A methionine lies on a strand of phosphoribosyl pyrophosphate synthetase, with an arginine next door and a mix of polar and greasy side chains around it. This patch is our target, and we approach it with a helical minibinder of 63 residues.

Target sequence: MLWLKVLKSLRDYLHAADIADQVILGGYKPSDVRPDENGKGLIFIQRDRERPAGDDLVQDMRVQISVDAWVQSSSKDLTKGYEAIARLEGALMDALRRYEQETVYIADRVQLMRVRIVETGGDGDSVRPLVGSRTSLEIIVYEET

Starting binder: GLTPRERKILILGILNADEYIKTHPGEMEPKEVYRKALDYVLDIWDATEEEKKILREEIEKYI

A model of the two together, with the target as the first chain:
């Protein structure tokens, strides 16, 4: 369950950072994406379904994570949605950097070794008034014996 | 002083070395364990050559 400890640790940190209205663990359906108009947006954290093959080394564990951010803007000024998602993305990047630098242990005997941002991009499923963004992470942890 | 990134790398190197020494007593000279543990962390952080130089000097002060 080491990967679940990672997800919970990240969720708890991002929640405490207060960058979004909700930070939610798990897979979601399009109908679950209901951010408040003029709110801070939603963040969903999920483990990616694809896993690298061949890592049998038990000294560290590398968890692949998707962090999806969503905002809502019905404004006639079309840039309002981009401004909102850009704000949330920026806050997320800052929070992830602080998480990596400040957090030494995510759980008893579990060290946070690295939070690598693999890529960030707009979500292809963005449909006005919803604007989404996906950040792909690799989180490296080490469990002490 | 050290940047926040450099400080985290150093802390992780020390913690990993301490854990190895505790769990593998007598297997390796302790100073060598610290150097190798730091190099492992430098690698996973994609540390620059300047960061490597600074942190290798720093860990020598404590071993």
């Amino acid at each position: 369950m080491l990967w679940l400890k990672v997800l919970k640790s990240l969720r708890d940190y991002l929640h405490a950072a207060d960058i979004a209205d909700q930070v939610i663990l798990g897979g979601y359906k399009p109908s679950d994406v209901r951010p408040d108009e003029n709110g801070k947006g939603l963040i969903f954290i999920q483990r990616d379904r694809e896993r690298p093959a061949g890592d049998d080394l038990v000294q560290d564990m590398r968890v692949q994570i998707s962090v999806d951010a969503w905002v809502q803007s019905s404004s006639k000024d079309l840039t309002k949605g981009y401004e909102a998602i850009a704000r949330l993305e920026g806050a997320l990047m800052d929070a992830l950097r602080r998480y990596e630098q400040e957090t030494v242990y995510i759980a008893d005997r579990v060290q946070l070794m690295r939070v690598r941002i693999v890529e960030t991009g707009g979500d292809g499923d963005s449909v006005r008034p919803l604007v989404g963004s996906r950040t792909s992470l690799e989180i490296i942890v080490y469990e002490e014996t | 002083g050290l940047t926040p990134r450099e400080r985290k790398i150093l802390i992780l190197g020390i913690l990993n070395a301490d854990e190895y020494i505790k769990t593998h007593p007598g297997e390796m000279e302790p100073k060598e364990v610290y150097r190798k543990a730091l190099d492992y962390v430098l690698d996973i952080w994609d540390a620059t050559e300047e960061e490597k130089k600074i942190l290798r000097e720093e860990i020598e002060k404590y071993i």

Every structure here, and every gain, loss or tie, is a computational estimate rather than a measurement. The methionine is the target's M113, and the binder's first two helices face it. Each round alters the reference, the best design so far, so the changed residues always belong to the binder.

## Round 1: P4L and W45N

P4 grazes the target's Q101, while W45 rests against target E100 and R114 and hydrogen-bonds to the M113 backbone. If we introduce P4L and W45N, should we expect the binder to improve?

No, expect a steep decline. The variant cannot be placed on the target with confidence. Losing the large ring is a plausible cause, but the two changes cannot be separated.

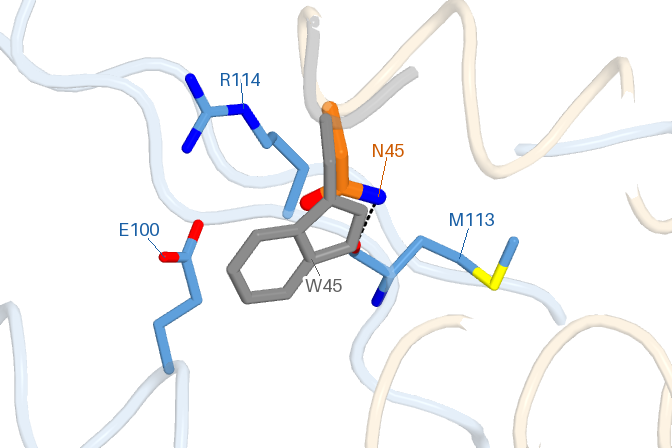
W45N beside target E100, M113 and R114, with the old side chain gray, the new one orange and target residues blue. The close-ups each come from a single predicted structure, whose polar contacts are dashed; the text goes by what most predictions agree on, which may be fewer bonds.

## Round 2: V41A

V41, on the second helix, only brushes target M113. Where does V41A stand relative to the reference?

Far behind in predicted binding, with no reliable placement. So slight a contact does not explain this; perhaps valine supports the binder's own fold.

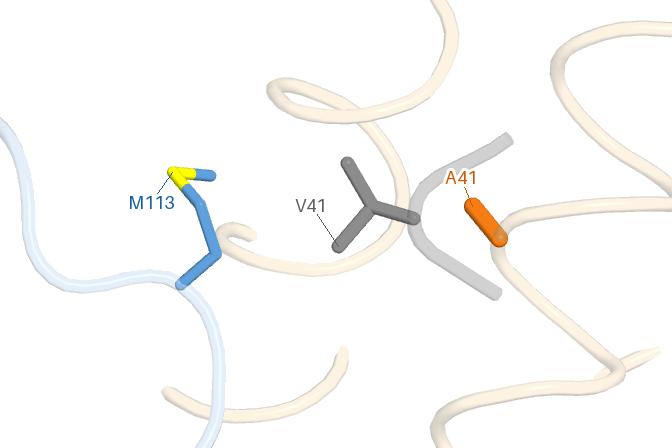
V41A with target M113.

## Round 3: L12E

L12, on the first helix, lies against target M113. Does L12E do anything to binding at all?

Yes, it is predicted to weaken it greatly. The binder adopts a different pose, in which E12 just reaches target R114. A charge is probably costly to bury against methionine.

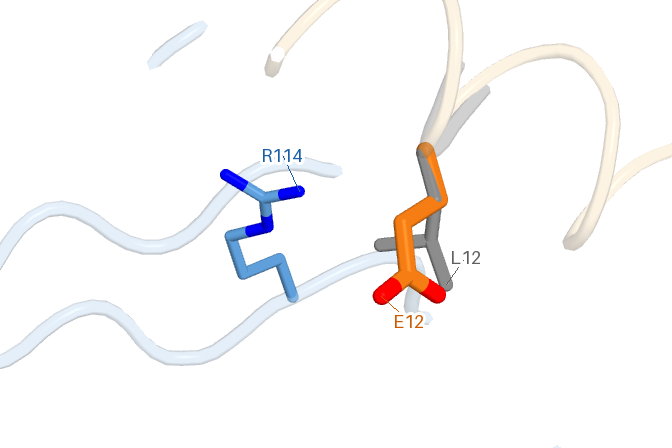
L12E near target R114, with the old binder laid onto the new pose.

## Round 4: W45R

Return to W45, whose ring meets target E100 and R114. Is W45R expected to keep, gain or lose binding?

It is likely to lose a great deal. R45 retains the contact with target E100 and the bond to the M113 backbone, but leaves R114, and binder I11 parts from target V104. The hydrogen bond alone seems insufficient, and a positive charge may be unwelcome beside R114.

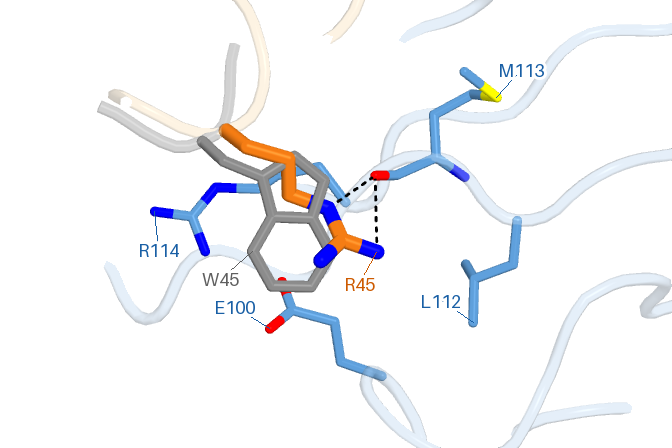
W45R among target E100, L112, M113 and R114.

## Round 5: I44Y and D46E

I44 touches target M113, and its backbone hydrogen-bonds to R114 and R116. D46, in the following loop, forms salt bridges with those same arginines. Should we expect I44Y with D46E to improve the binder?

No, expect a large decline, with no dependable pose. Extra bulk or a longer acid might upset the close backbone fit, though neither can be blamed individually.

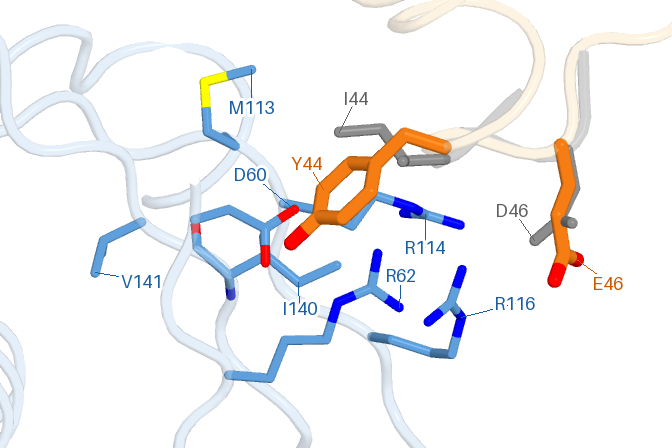
I44Y and D46E laid onto the earlier pose, near target M113, R114, R116 and I140.

## Round 6: N16D and W45E

N16 hydrogen-bonds to target Q111 and touches M113; W45 leans on target E100 and R114. Where do N16D and W45E together leave us?

Far behind the reference, by prediction. The binder sits differently, with D16 forming a salt bridge to target R114 and E45 finding no lasting partner. Apparently a new salt bridge need not repay the loss of the original arrangement.

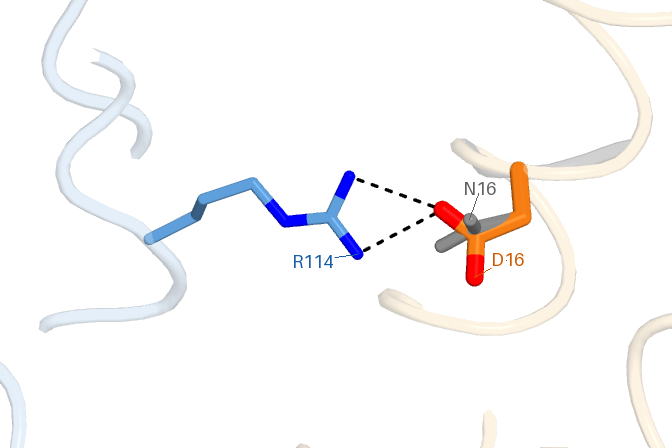
N16D and target R114, with the old binder laid onto the new pose.

## Round 7: R5Y

R5 sits close to another positive charge, the target's R114. Does R5Y do anything to binding?

Yes, it sharply weakens predicted binding. Y5 makes no steady contact, and binder D46 loses its salt bridge to target R114. The contacts hardly explain a drop this large, but they caution us that an apparent repulsion is not always safe to remove.

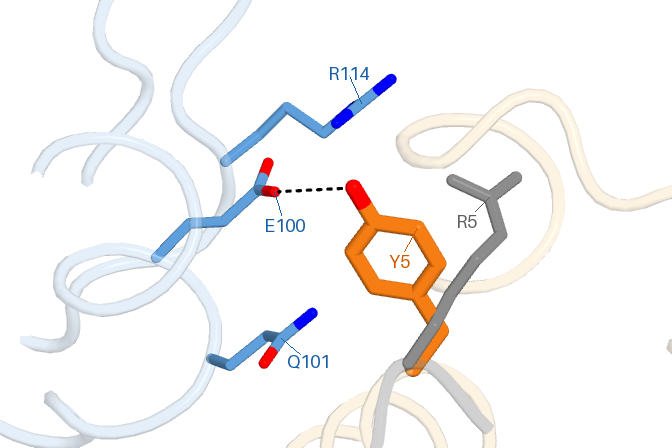
R5Y with target E100, Q101 and R114.

## Round 8: I44Y and W45Y

I44 and W45 together cover target M113, E100 and R114. With I44Y and W45Y, is the variant expected to keep, gain or lose binding?

It is likely to lose binding. Both tyrosines preserve the backbone bonds; Y44 adds target I140, and Y45 leans on M113. Elsewhere, however, binder Y40 loses its bond to target D60, binder E19 leaves target Y142, and binder D46 loses its bridge to R114. Fitting the new rings may disturb their neighbours.

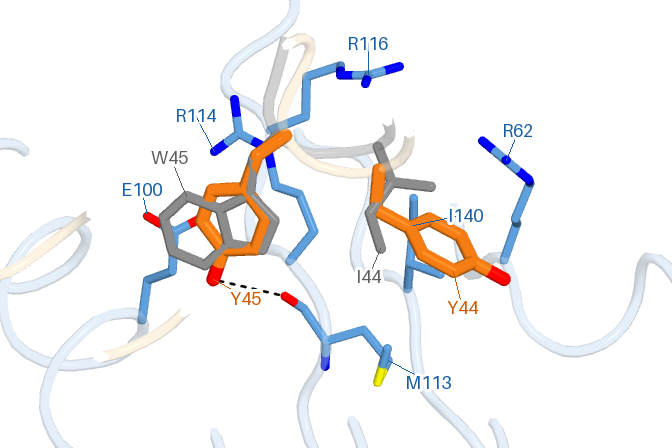
I44Y and W45Y among target E100, M113, R114, R116 and I140.

## Round 9: E19N and W45Y

E19 touches target Y142 and hydrogen-bonds to T145, but also lies against the similarly charged E144. W45 still rests on target E100 and R114. If we introduce E19N and W45Y, should we expect improvement?

Yes, improvement is expected, and this variant becomes the reference. N19 hydrogen-bonds to target Y142 and stays against E144. Y45 contacts target E100, M113 and R114 and keeps the backbone bond, although binder D46 loses its bridge to R114. Relief of repulsion and a well-fitting ring could both contribute; neither is tested alone.

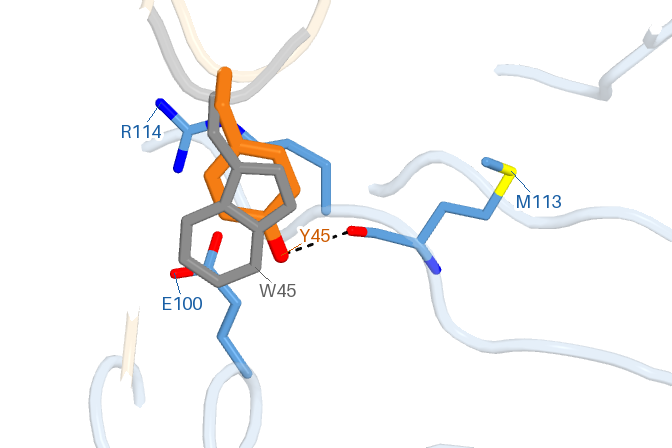
W45Y with target E100, M113 and R114.

## Round 10: N16D

In the new reference, N16 touches target V58 and Y142 and hydrogen-bonds to Q111. Where does N16D stand on its own?

Far behind in the prediction, without a trustworthy pose. Aspartate is about the size of asparagine, so the likely trouble is its charge in a partly greasy site, or its inability to donate a hydrogen bond.

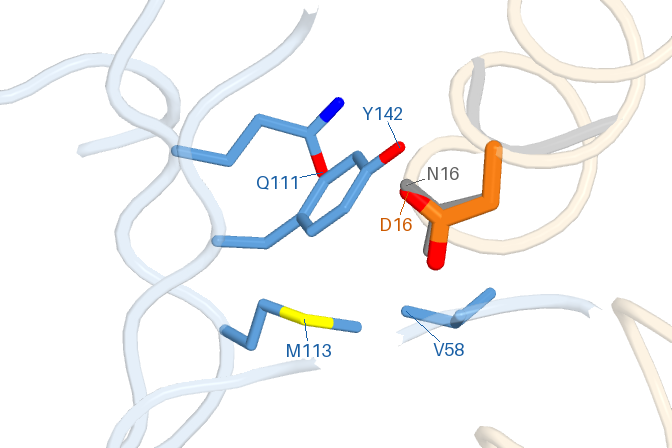
N16D laid onto the earlier pose, near target V58, Q111, M113 and Y142.

## Round 11: L12E

L12 still presses on target M113. With N19 and Y45 in place, does L12E do anything to binding?

Yes, computed binding again falls steeply, and this time no convincing pose emerges. The same result in two backgrounds suggests that glutamate itself is poorly suited here.

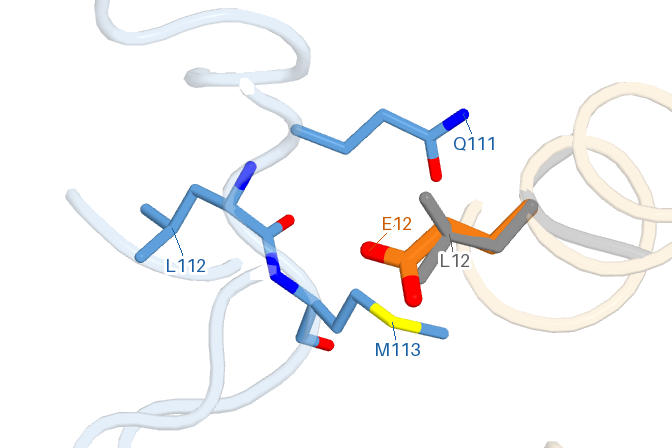
L12E laid onto the earlier pose, beside target Q111, L112 and M113.

## Round 12: L12Q

Take that same leucine against target M113. Is L12Q expected to keep, gain or lose binding?

It is likely to gain, and we carry it forward. Q12 maintains the M113 contact and hydrogen-bonds to target Q111, while binder N16 gives up its own bond there. Glutamine has nearly the shape of glutamate, which suggests that this position accepts polarity but resists a negative charge.

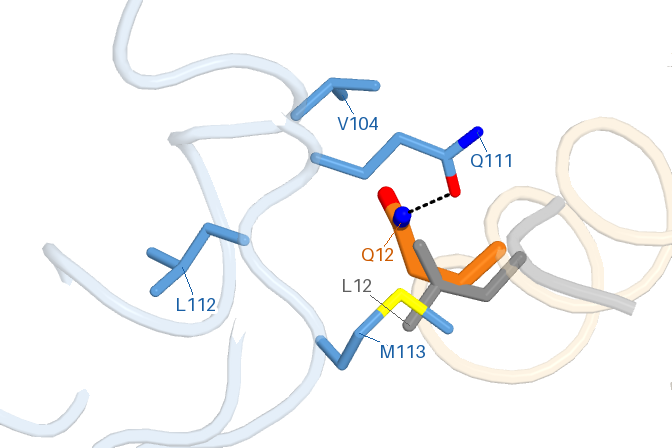
L12Q among target V104, Q111, L112 and M113.

## Round 13: Y40R

Y40 hydrogen-bonds to target D60 and lies against M113. Should we expect Y40R to improve the binder?

No, expect a decline. R40 forms no salt bridge with D60 and merely skims target V58, while binder I44 loses touch with target M113 and I140. The ring probably helps seat this part of the second helix.

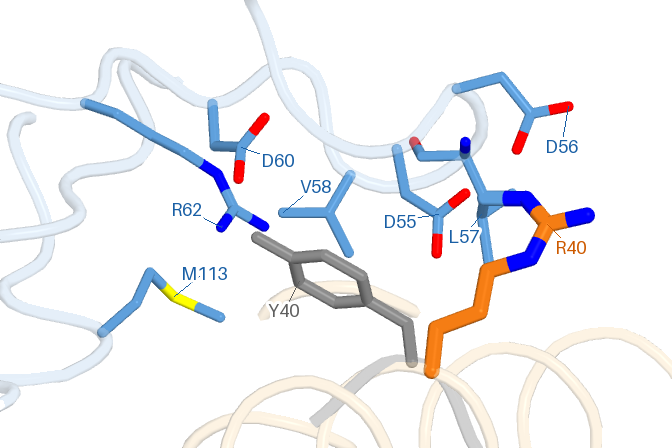
Y40R near target V58, D60, R62 and M113.

## Round 14: N16M

N16 now makes only glancing contact with target Q111, M113 and Y142. Where does N16M stand relative to the reference?

Ahead in predicted binding, so it becomes the reference. M16 settles against target V58, M113 and Y142, and binder Q12 gains contact with target V104. A flexible, nonpolar chain seems to suit this hydrophobic patch, consistent with aspartate's poor showing.

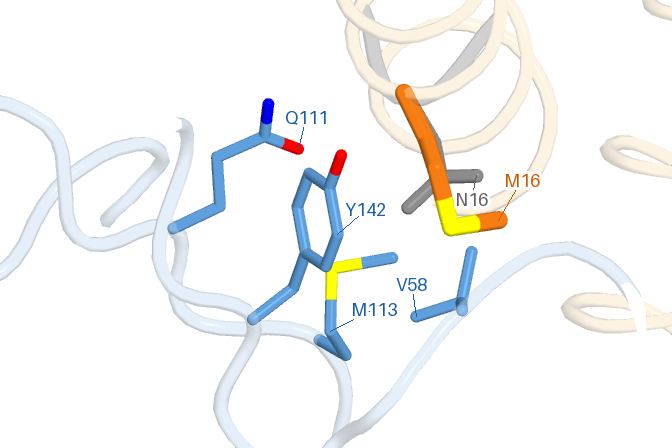
N16M with target V58, Q111, M113 and Y142.

## Round 15: I11F

I11, on the first helix, rests on target V104. Does I11F affect binding at all?

Yes, it weakens modelled binding. F11 still meets V104, and binder L15 gains contact with target Q111, but binder P4, K8 and Q12 lose their packing against target Q101, E100 and V104, respectively. The larger ring may nudge the helix out of place.

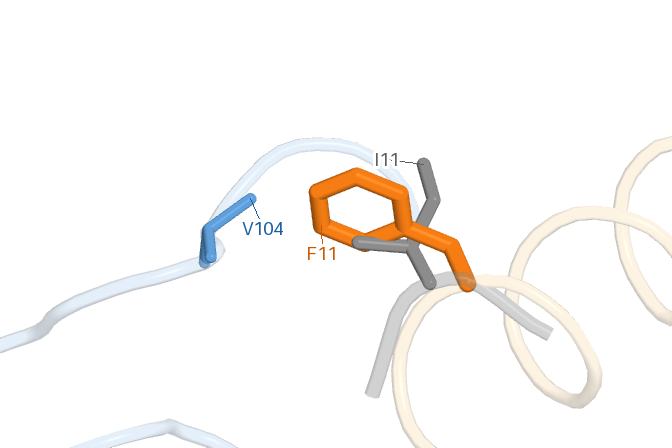
I11F beside target V104.

## Round 16: L15F and Y45M

L15 lightly brushes target V104, Y105 and Q111, while Y45 spans target E100, M113 and R114. With L15F and Y45M, should binding hold, rise or fall?

It is expected to fall a long way. F15 lies against V104 and Y105, but M45 retains only R114 and lacks the bond to the M113 backbone. Binder D46 regains its bridge to R114 without rescuing the design. Losing tyrosine is a plausible cause, though phenylalanine may share the blame.

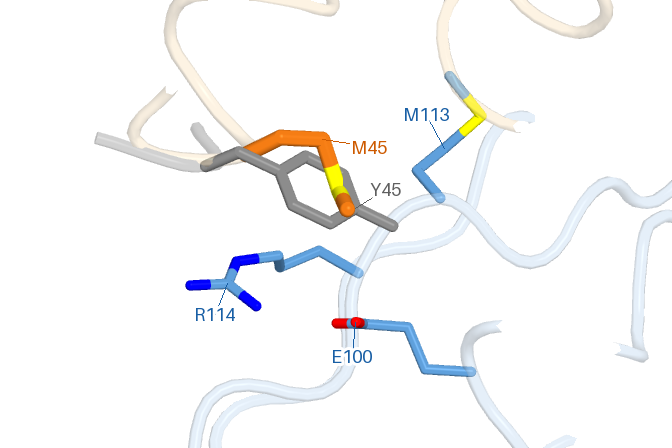
Y45M with target E100, M113 and R114.

## Round 17: Y40W

Y40 now touches target D60 and hydrogen-bonds to it. If we introduce Y40W, should we expect improvement?

No, expect no meaningful change; the reference keeps tyrosine. W40 exchanges the D60 interaction for contact with target M113, apparently an even trade. Either ring seems to serve better than arginine.

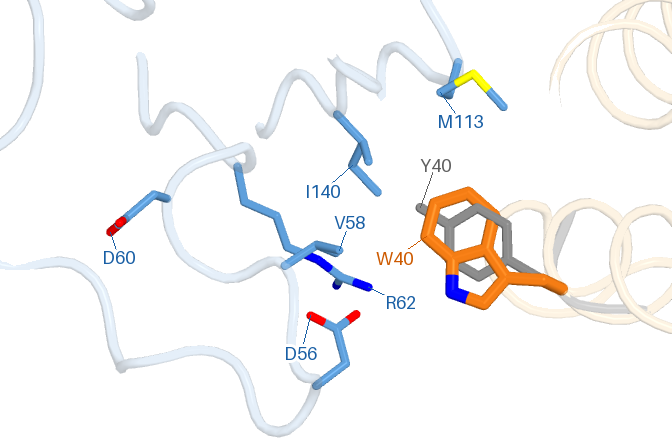
Y40W near target V58, D60, R62, M113 and I140.

## What does this target want?

The best design is the one from round 14, carrying L12Q, N16M, E19N and W45Y. It is predicted to be far better than the start, and its interface is modelled with confidence.

Final binder: GLTPRERKILIQGILMADNYIKTHPGEMEPKEVYRKALDYVLDIYDATEEEKKILREEIEKYI

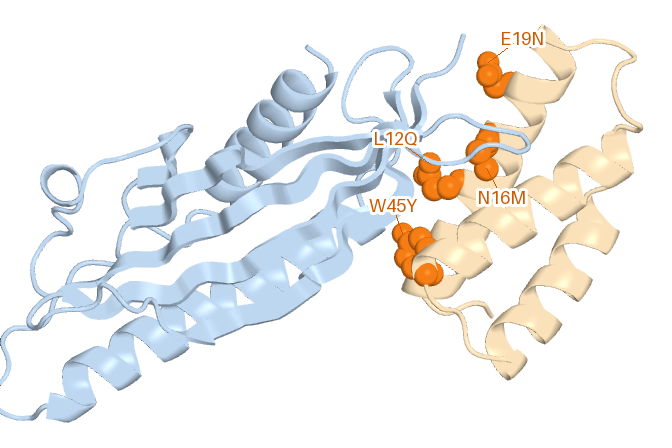
The final complex, with the target pale blue, the binder pale orange and side chains that differ from the start as orange spheres.

The predictions favor surrounding target M113 with uncharged side chains. On the binder's first helix, that means glutamine at 12, which also bonds to target Q111, and methionine at 16, which reaches target V58 and Y142. Isoleucine is preferred to phenylalanine at 11. Asparagine at 19 looks suitable beside target E144, although its gain comes paired with W45Y. Binder K8 bonds to the target backbone at E100, T103 and L112, but is never varied.

On the second helix, the predictions favor an aromatic ring at 40, and at 45 a ring that can also hydrogen-bond to the target's M113 backbone. They support keeping binder I44 and D46, which engage the target's arginines, though these are altered only in paired changes.

What should we avoid? The predictions count against acids at binder positions 12 and 16, arginine at 40 or 45, and the changes V41A and R5Y, whose cost would be hard to guess from the interface alone.